Mutating a nanobody against a RelE/StbE toxin

The target was a RelE/StbE replicon stabilization toxin from Gammaproteobacteria.

Target sequence: MYKLTYKKSALKALQKIPKAQALKMHQELTAMAQAPYAYKGDWKPMKGQPFWRLRRGSYRAICSIDNGELVVLVLKVGARGDVYK

Starting nanobody, numbered sequentially along the chain: QVQLVESGGGLVQPGGSLRLSCAASGITFSESIMGWYRQAPGKQRELVARSFAFHPPIYADSVKGRFTISRDNDKSTVYLQMNSLKPEDTAVYYCNIEYLNLRGAPVIYSWGQGTQVTVSS

This is the structural model for those sequences.
Amino acid sequence: MYKLTYKKSALKALQKIPKAQALKMHQELTAMAQAPYAYKGDWKPMKGQPFWRLRRGSYRAICSIDNGELVVLVLKVGARGDVYK
Amino acid sequence: QVQLVESGGGLVQPGGSLRLSCAASGITFSESIMGWYRQAPGKQRELVARSFAFHPPIYADSVKGRFTISRDNDKSTVYLQMNSLKPEDTAVYYCNIEYLNLRGAPVIYSWGQGTQVTVSS
């Protein structure tokens, strides 16, 4: 089980989206943090970067995994390609 | 103020069944993450099951297929149906609750007092 934390900017982003979507994203991140290397959702390593991406509908969470901690670095809205522009 | 009350523990023979209940008050229950944890003497508290509002339940490998977590939003209660009980399931069982506050930050409330489950011949 990994400790789930949010960077300040990601927490602010979570607080700005509709409450129902924030609840859904948080609950999926919490479930994934139980066993991030075995999670079966839309959770993938990012090519060429030391980060992982969770997709839930139009929302994306960019995370790092290290030392028993899962850190949400960025929370974004938009198409997959738009997240990297 | 959030309050959690566990009940339904007891003494059963191996192979028996119990249903644990955890009644919650003082929060929006239907949006909460509810969990059952257990602690045997001399061991650390371990996850048994988690119920989510927006995700399928999660179980510890040791209880998969034997235990089922469920919730009744109208009664603000989470249940743990425990079947095919084994001596290694002997522990104090605790529930906990988590929800997001109005600012969208996670808030985790503490444990109830627990309910004892003892499985022995």

All structures and binding effects here were computed rather than measured.

The first candidate combined F52L, E98R and A105G, which together appeared detrimental to predicted binding. In the starting nanobody, Phe52 in CDR2 lay against the target's Gln27, Thr30 and Ala31. In CDR3, Glu98 hydrogen-bonded to the target's His26, while Ala105 only grazed its Leu11 and Gln15. The candidate had no reliable docking position, so the cause could not be traced, and the starting design remained the current lead.

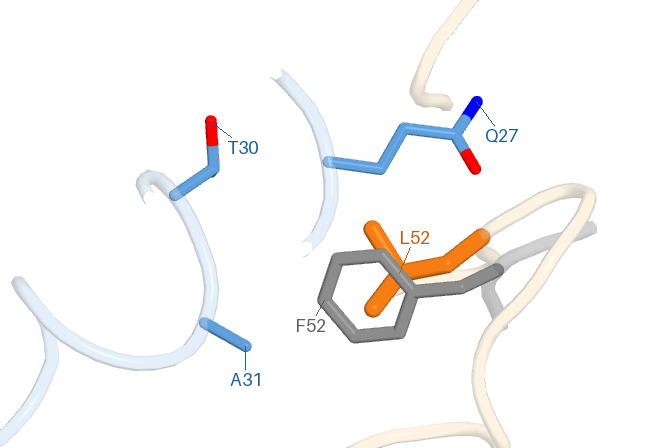
F52L beside the target's Gln27, Thr30 and Ala31, with the old side chain gray, the new one orange and target residues blue. Dashes in these pictures mark polar contacts in a single prediction; only those that persist from model to model count as bonds in the text.

Made alone, F52L left the binder predicted to stick about as tightly as before. The smaller leucine kept the target's Gln27 but let go of Thr30 and Ala31, and the binder's Phe54 picked up packing against Gln27. The ring therefore seemed dispensable, and F52L alone was unlikely to explain the previous result. It was not kept.

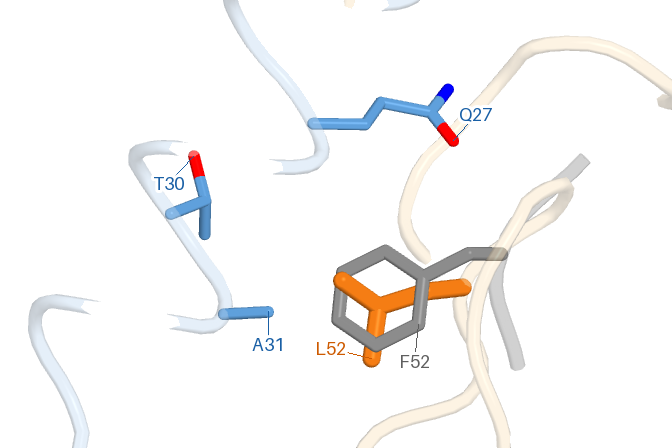
F52L with the target's Gln27, Thr30 and Ala31.

Next came F52P, F54Y and G104N, and the modelled hold on the target loosened. The binder's Phe54 had rested on the target's Leu23 and Lys24, with a backbone hydrogen bond to Gln27, while Gly104 in CDR3 brushed the target's Leu14 and Gln15. No convincing complex emerged. Proline restricts the backbone and might have distorted CDR2, but the mutations could not be judged separately, and all were dropped.

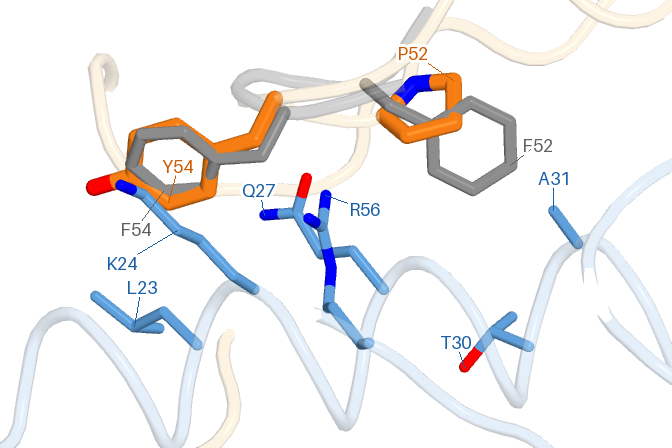
F54Y and F52P laid onto the earlier design's pose, with the target's Leu23, Lys24, Gln27, Thr30, Ala31 and Arg56.

With I33H, H55T and G104E, the nanobody was expected to bind less readily. Its Ile33 in CDR1 had packed against the target's Gln27 and Thr30, and its His55 in CDR2 had touched the target's Ala31 and hydrogen-bonded to Tyr39. The placement was again uncertain, leaving no contacts to explain the loss. The current lead stood.

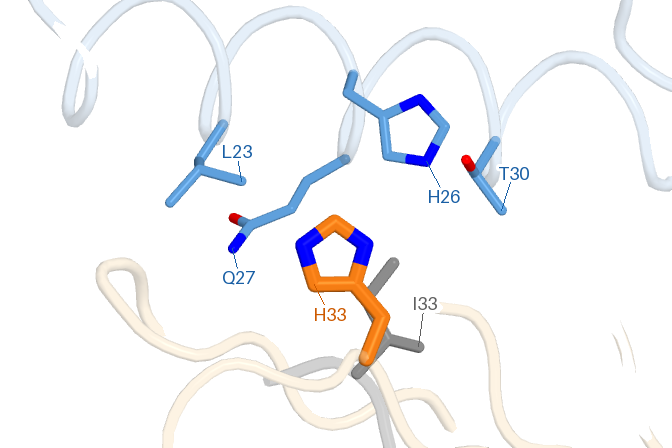
I33H among the target's Leu23, His26, Gln27 and Thr30.

R50Q appeared highly beneficial to predicted binding. Arg50 in the binder's CDR2 had hardly reached the target's Thr30 and Gln34, whereas glutamine hydrogen-bonded to Gln34. Elsewhere, the binder's Leu100 and Leu102 settled onto the target's Leu14, and framework Tyr37 met the target's Met1, although the binder's Pro106 left His26. The shorter, neutral side chain may have let the whole nanobody seat better. This candidate became the current lead.

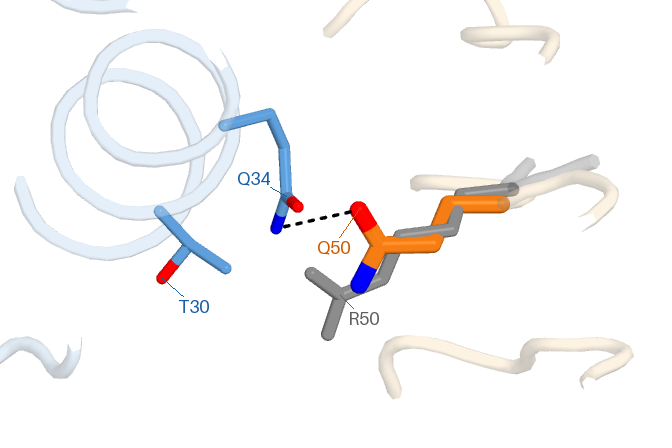
R50Q with the target's Thr30 and Gln34.

Put simply, L100M made no real difference to how tightly the binder was predicted to stick. Leucine at this CDR3 position had covered the target's Leu14, Leu23 and His26. Methionine lay on Tyr6 and His26 instead, while the binder's Leu102 took over Leu23. A flexible hydrophobic side chain apparently served about as well, and the current lead kept its leucine.

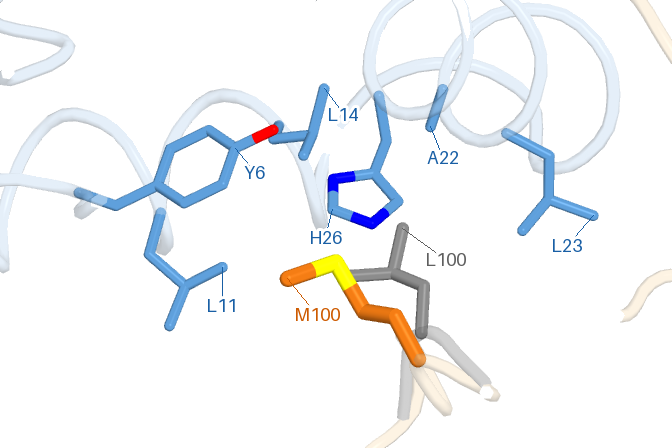
L100M amid the target's Tyr6, Leu11, Leu14, Ala22, Leu23 and His26.

The next mutation was E31M, and the computed hold became far looser. Glu31 in the binder's CDR1 had formed a salt bridge with the target's Lys19, packed on Leu23 and made a backbone hydrogen bond to Gln27. Uncharged methionine cannot form that bridge, which plausibly contributed, but without a dependable pose the full cause was unclear. Glu31 stayed.

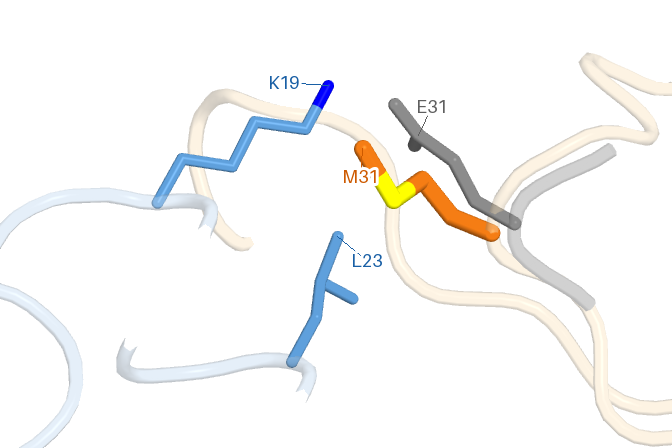
E31M laid onto the earlier design's pose, near the target's Lys19 and Leu23.

Carrying F54L, H55R and P106G, the nanobody was predicted to bind more readily. Leu54 preserved phenylalanine's contacts with the target's Leu23, Lys24 and Gln27. Arg55 still lay against the target's Glu28 and Ala31, but traded histidine's hydrogen bond with Tyr39 for a salt bridge with Glu28. In CDR3, Gly106 largely gave up proline's packing on the target's Leu11, while the binder's Val107 reached the target's Tyr6 and Tyr109 hydrogen-bonded to the backbone of the target's Leu4. The new charge pair was an attractive explanation, but no candidate isolated it. All three mutations entered the current lead.

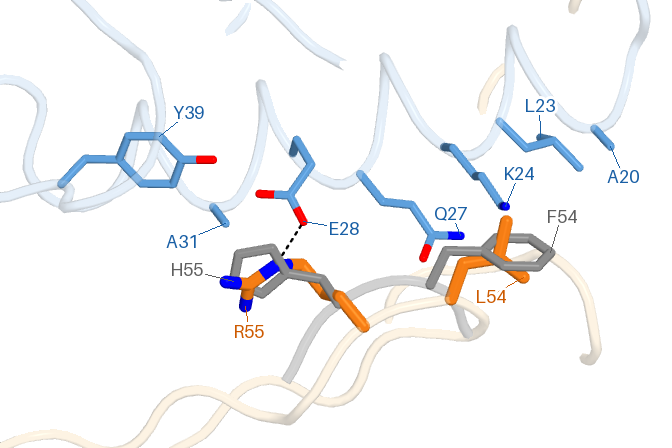
F54L and H55R with the target's Leu23, Lys24, Gln27, Glu28, Ala31 and Tyr39.

L100Y appeared to harm binding in the model. Tyrosine retained the target's Leu14 and His26 but lost Leu23. The binder's nearby Leu102 also lost its packing on the target's Leu14 and Gln15, along with a backbone hydrogen bond to Gln15. Unlike pliable methionine, the rigid ring probably displaced its own loop. The mutation was discarded.

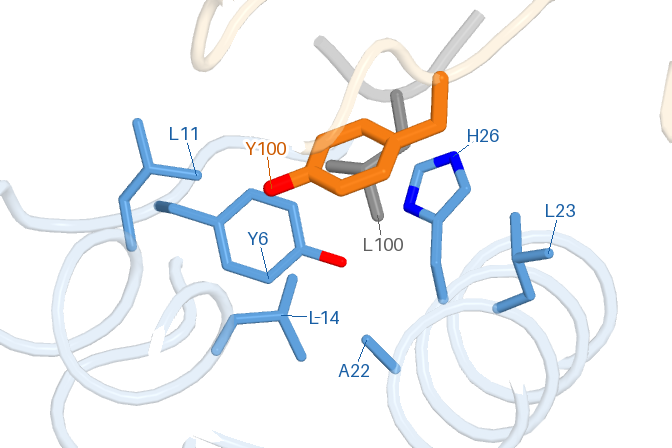
L100Y amid the target's Tyr6, Leu11, Leu14, Ala22, Leu23 and His26.

E98K was expected to make the binder stick less tightly. In the current lead, Glu98 hydrogen-bonded to the target's Thr30, which lysine scarcely touched. The bond between the binder's Gln50 and the target's Gln34 vanished too, though the binder's Arg55 gained packing on Gln27. This site seemed to prefer a hydrogen-bond acceptor to a long, positive side chain, and lysine was not adopted.

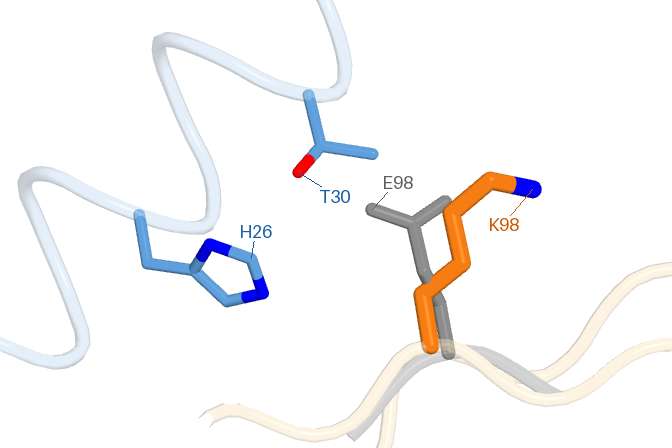
E98K beside the target's His26 and Thr30.

Then came the reversal Q50R, and the predicted hold slackened. This time arginine hydrogen-bonded to the target's Gln34 just as glutamine did, but the binder's Leu100 slipped off the target's Leu14. The Gln34 bond alone thus could not explain glutamine's advantage, which more likely lay in how the rest of the interface fitted. Gln50 remained.

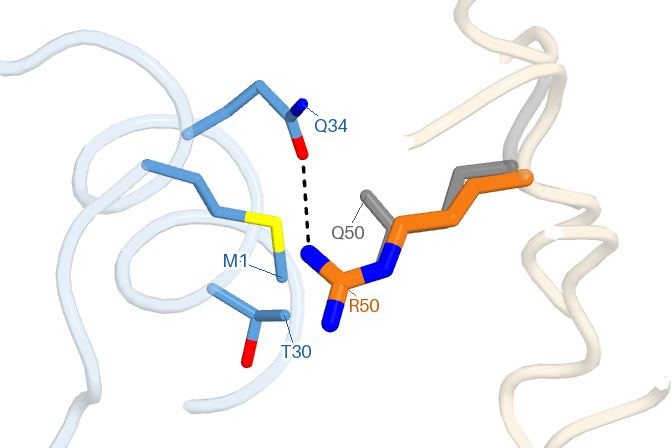
Q50R with the target's Met1, Thr30 and Gln34.

With E98D, the binder was predicted to engage the target more readily. Aspartate hydrogen-bonded to the target's His26 in place of Thr30, and the binder's Leu100 added packing on the target's Ala22, though Tyr109 lost its bond to the target's Leu4 backbone. The shorter acid kept the charge and perhaps let CDR3 nestle closer to the helix. This became the current lead.

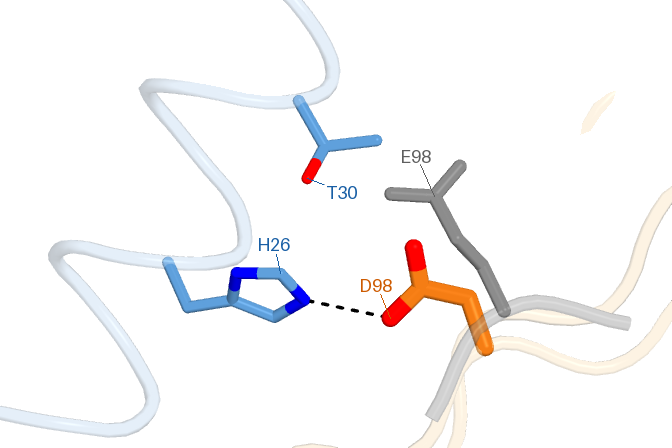
E98D beside the target's His26 and Thr30.

Together, F52Y, L100H and G106A appeared severely detrimental to computed binding. Tyr52 matched phenylalanine's contacts, and Ala106 had no lasting contact where glycine had skimmed the target's Leu11. His100 kept the target's His26 but abandoned Leu14, Ala22 and Leu23. The binder's Gln50 also lost its bond to Gln34, and new bonds from its Arg103 to the target's backbone at Gln15 and Ile17 did not make up the deficit. A polar ring on a hydrophobic patch was a likely culprit, though never tested alone. None of the three was retained.

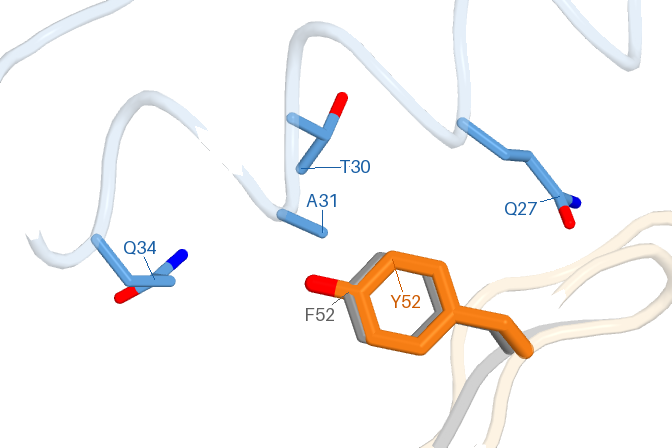
F52Y with the target's Gln27, Thr30, Ala31 and Gln34.

A53G left the binder sticking about as before in the prediction. Ala53 in CDR2 had made a backbone hydrogen bond to the target's Gln27, which glycine barely reached. The binder's Glu31 also lost its bond to Gln27, but Phe52 formed one and Arg55 added packing there. Neighbors apparently compensated, and the current lead was unchanged.

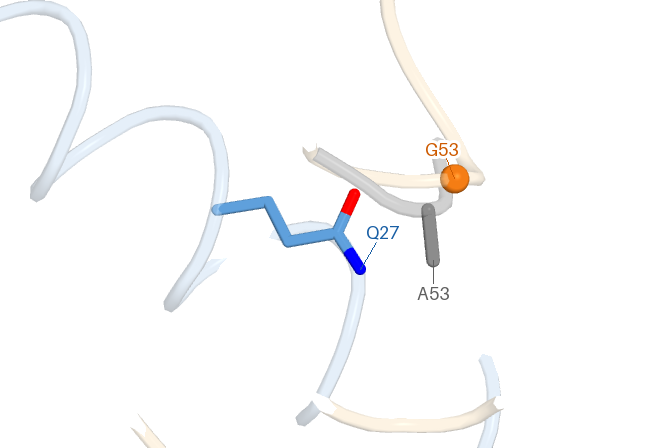
A53G next to the target's Gln27.

The mutation D98G followed, and the modelled grip weakened sharply. With no side chain, glycine lost the hydrogen bond to the target's His26. The binder's Glu31, Leu100 and Leu102 also lost contacts with the target's Gln27, Leu23 and Gln15, respectively. Aspartate may therefore have steadied the surrounding interface, and it was kept.

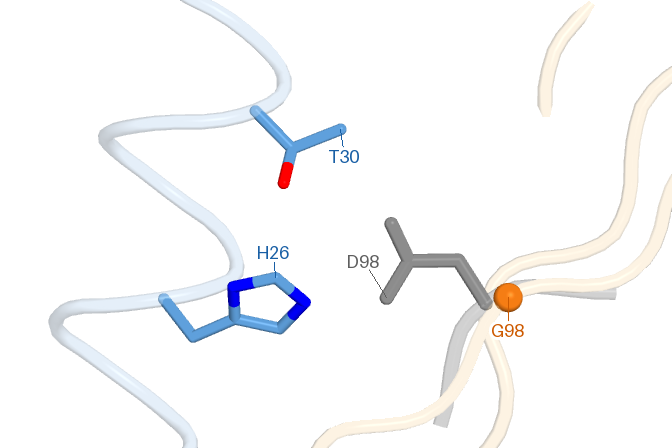
D98G beside the target's His26 and Thr30.

Given E31R, F52Y and I58V, the nanobody was expected to bind less readily. Arg31 kept glutamate's contacts with the target's Leu23 and Gln27, but put a positive charge beside Lys19. Tyr52 added a hydrogen bond to the backbone of the target's Ala31, while Val58 in CDR2 held Gln34 but lost isoleucine's packing on Ala31. Repulsion may have contributed, though the mutations were not separated. The complex still formed, so the Lys19 bridge was evidently not essential for docking. The set was dropped.

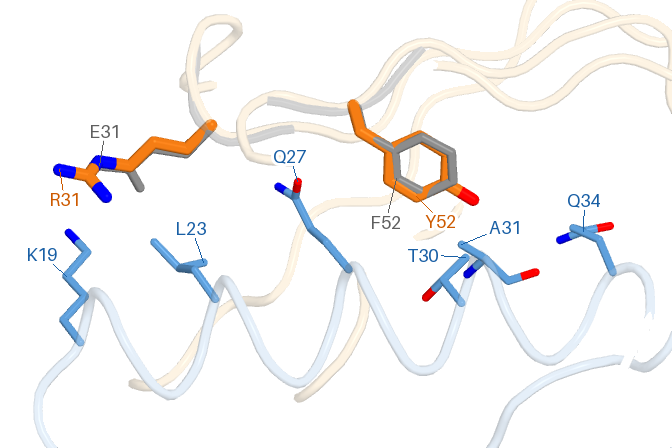
F52Y and E31R with the target's Lys19, Leu23, Gln27, Thr30, Ala31 and Gln34.

The best design overall carried R50Q, F54L, H55R, E98D and P106G. It had a confidently modelled interface and was predicted to bind far better than the starting nanobody.

Final sequence: QVQLVESGGGLVQPGGSLRLSCAASGITFSESIMGWYRQAPGKQRELVAQSFALRPPIYADSVKGRFTISRDNDKSTVYLQMNSLKPEDTAVYYCNIDYLNLRGAGVIYSWGQGTQVTVSS

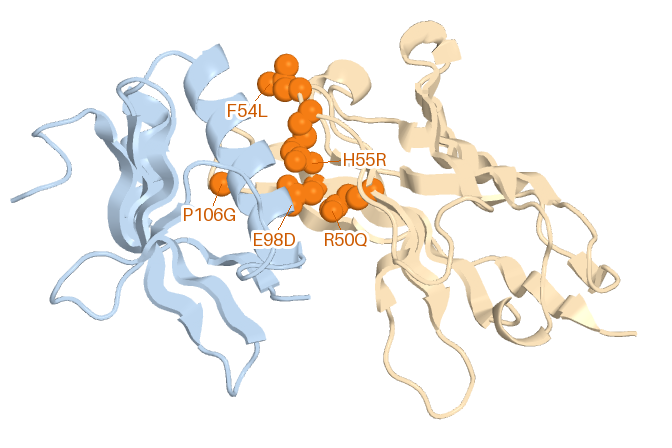
The final complex, with the target pale blue, the binder pale orange and side chains that differ from the start as orange spheres.

Against this target, the predictions favored a binder lying along the helical surface from Leu14 to Gln34. The clearest preferences were for an acid at binder position 31 facing the target's Lys19, glutamine at 50 near its Gln34, and a short acid at 98 bonding to its His26. Leucine or methionine suited binder position 100, working with Leu102 to cover the target's hydrophobic Leu14, Ala22 and Leu23.

The binder's Ile33, Phe52, Leu54 and Ile58 supplied packing around the target's Gln27, Ala31 and Gln34, with CDR2 backbone bonds to Gln27 and some tolerance at 52 and 53. Its Arg55 complemented the target's Glu28, though that was only ever favored as part of a group. The predictions argued against removing the acid at binder position 31, arginine at 50, lysine or glycine at 98, and rings at 100.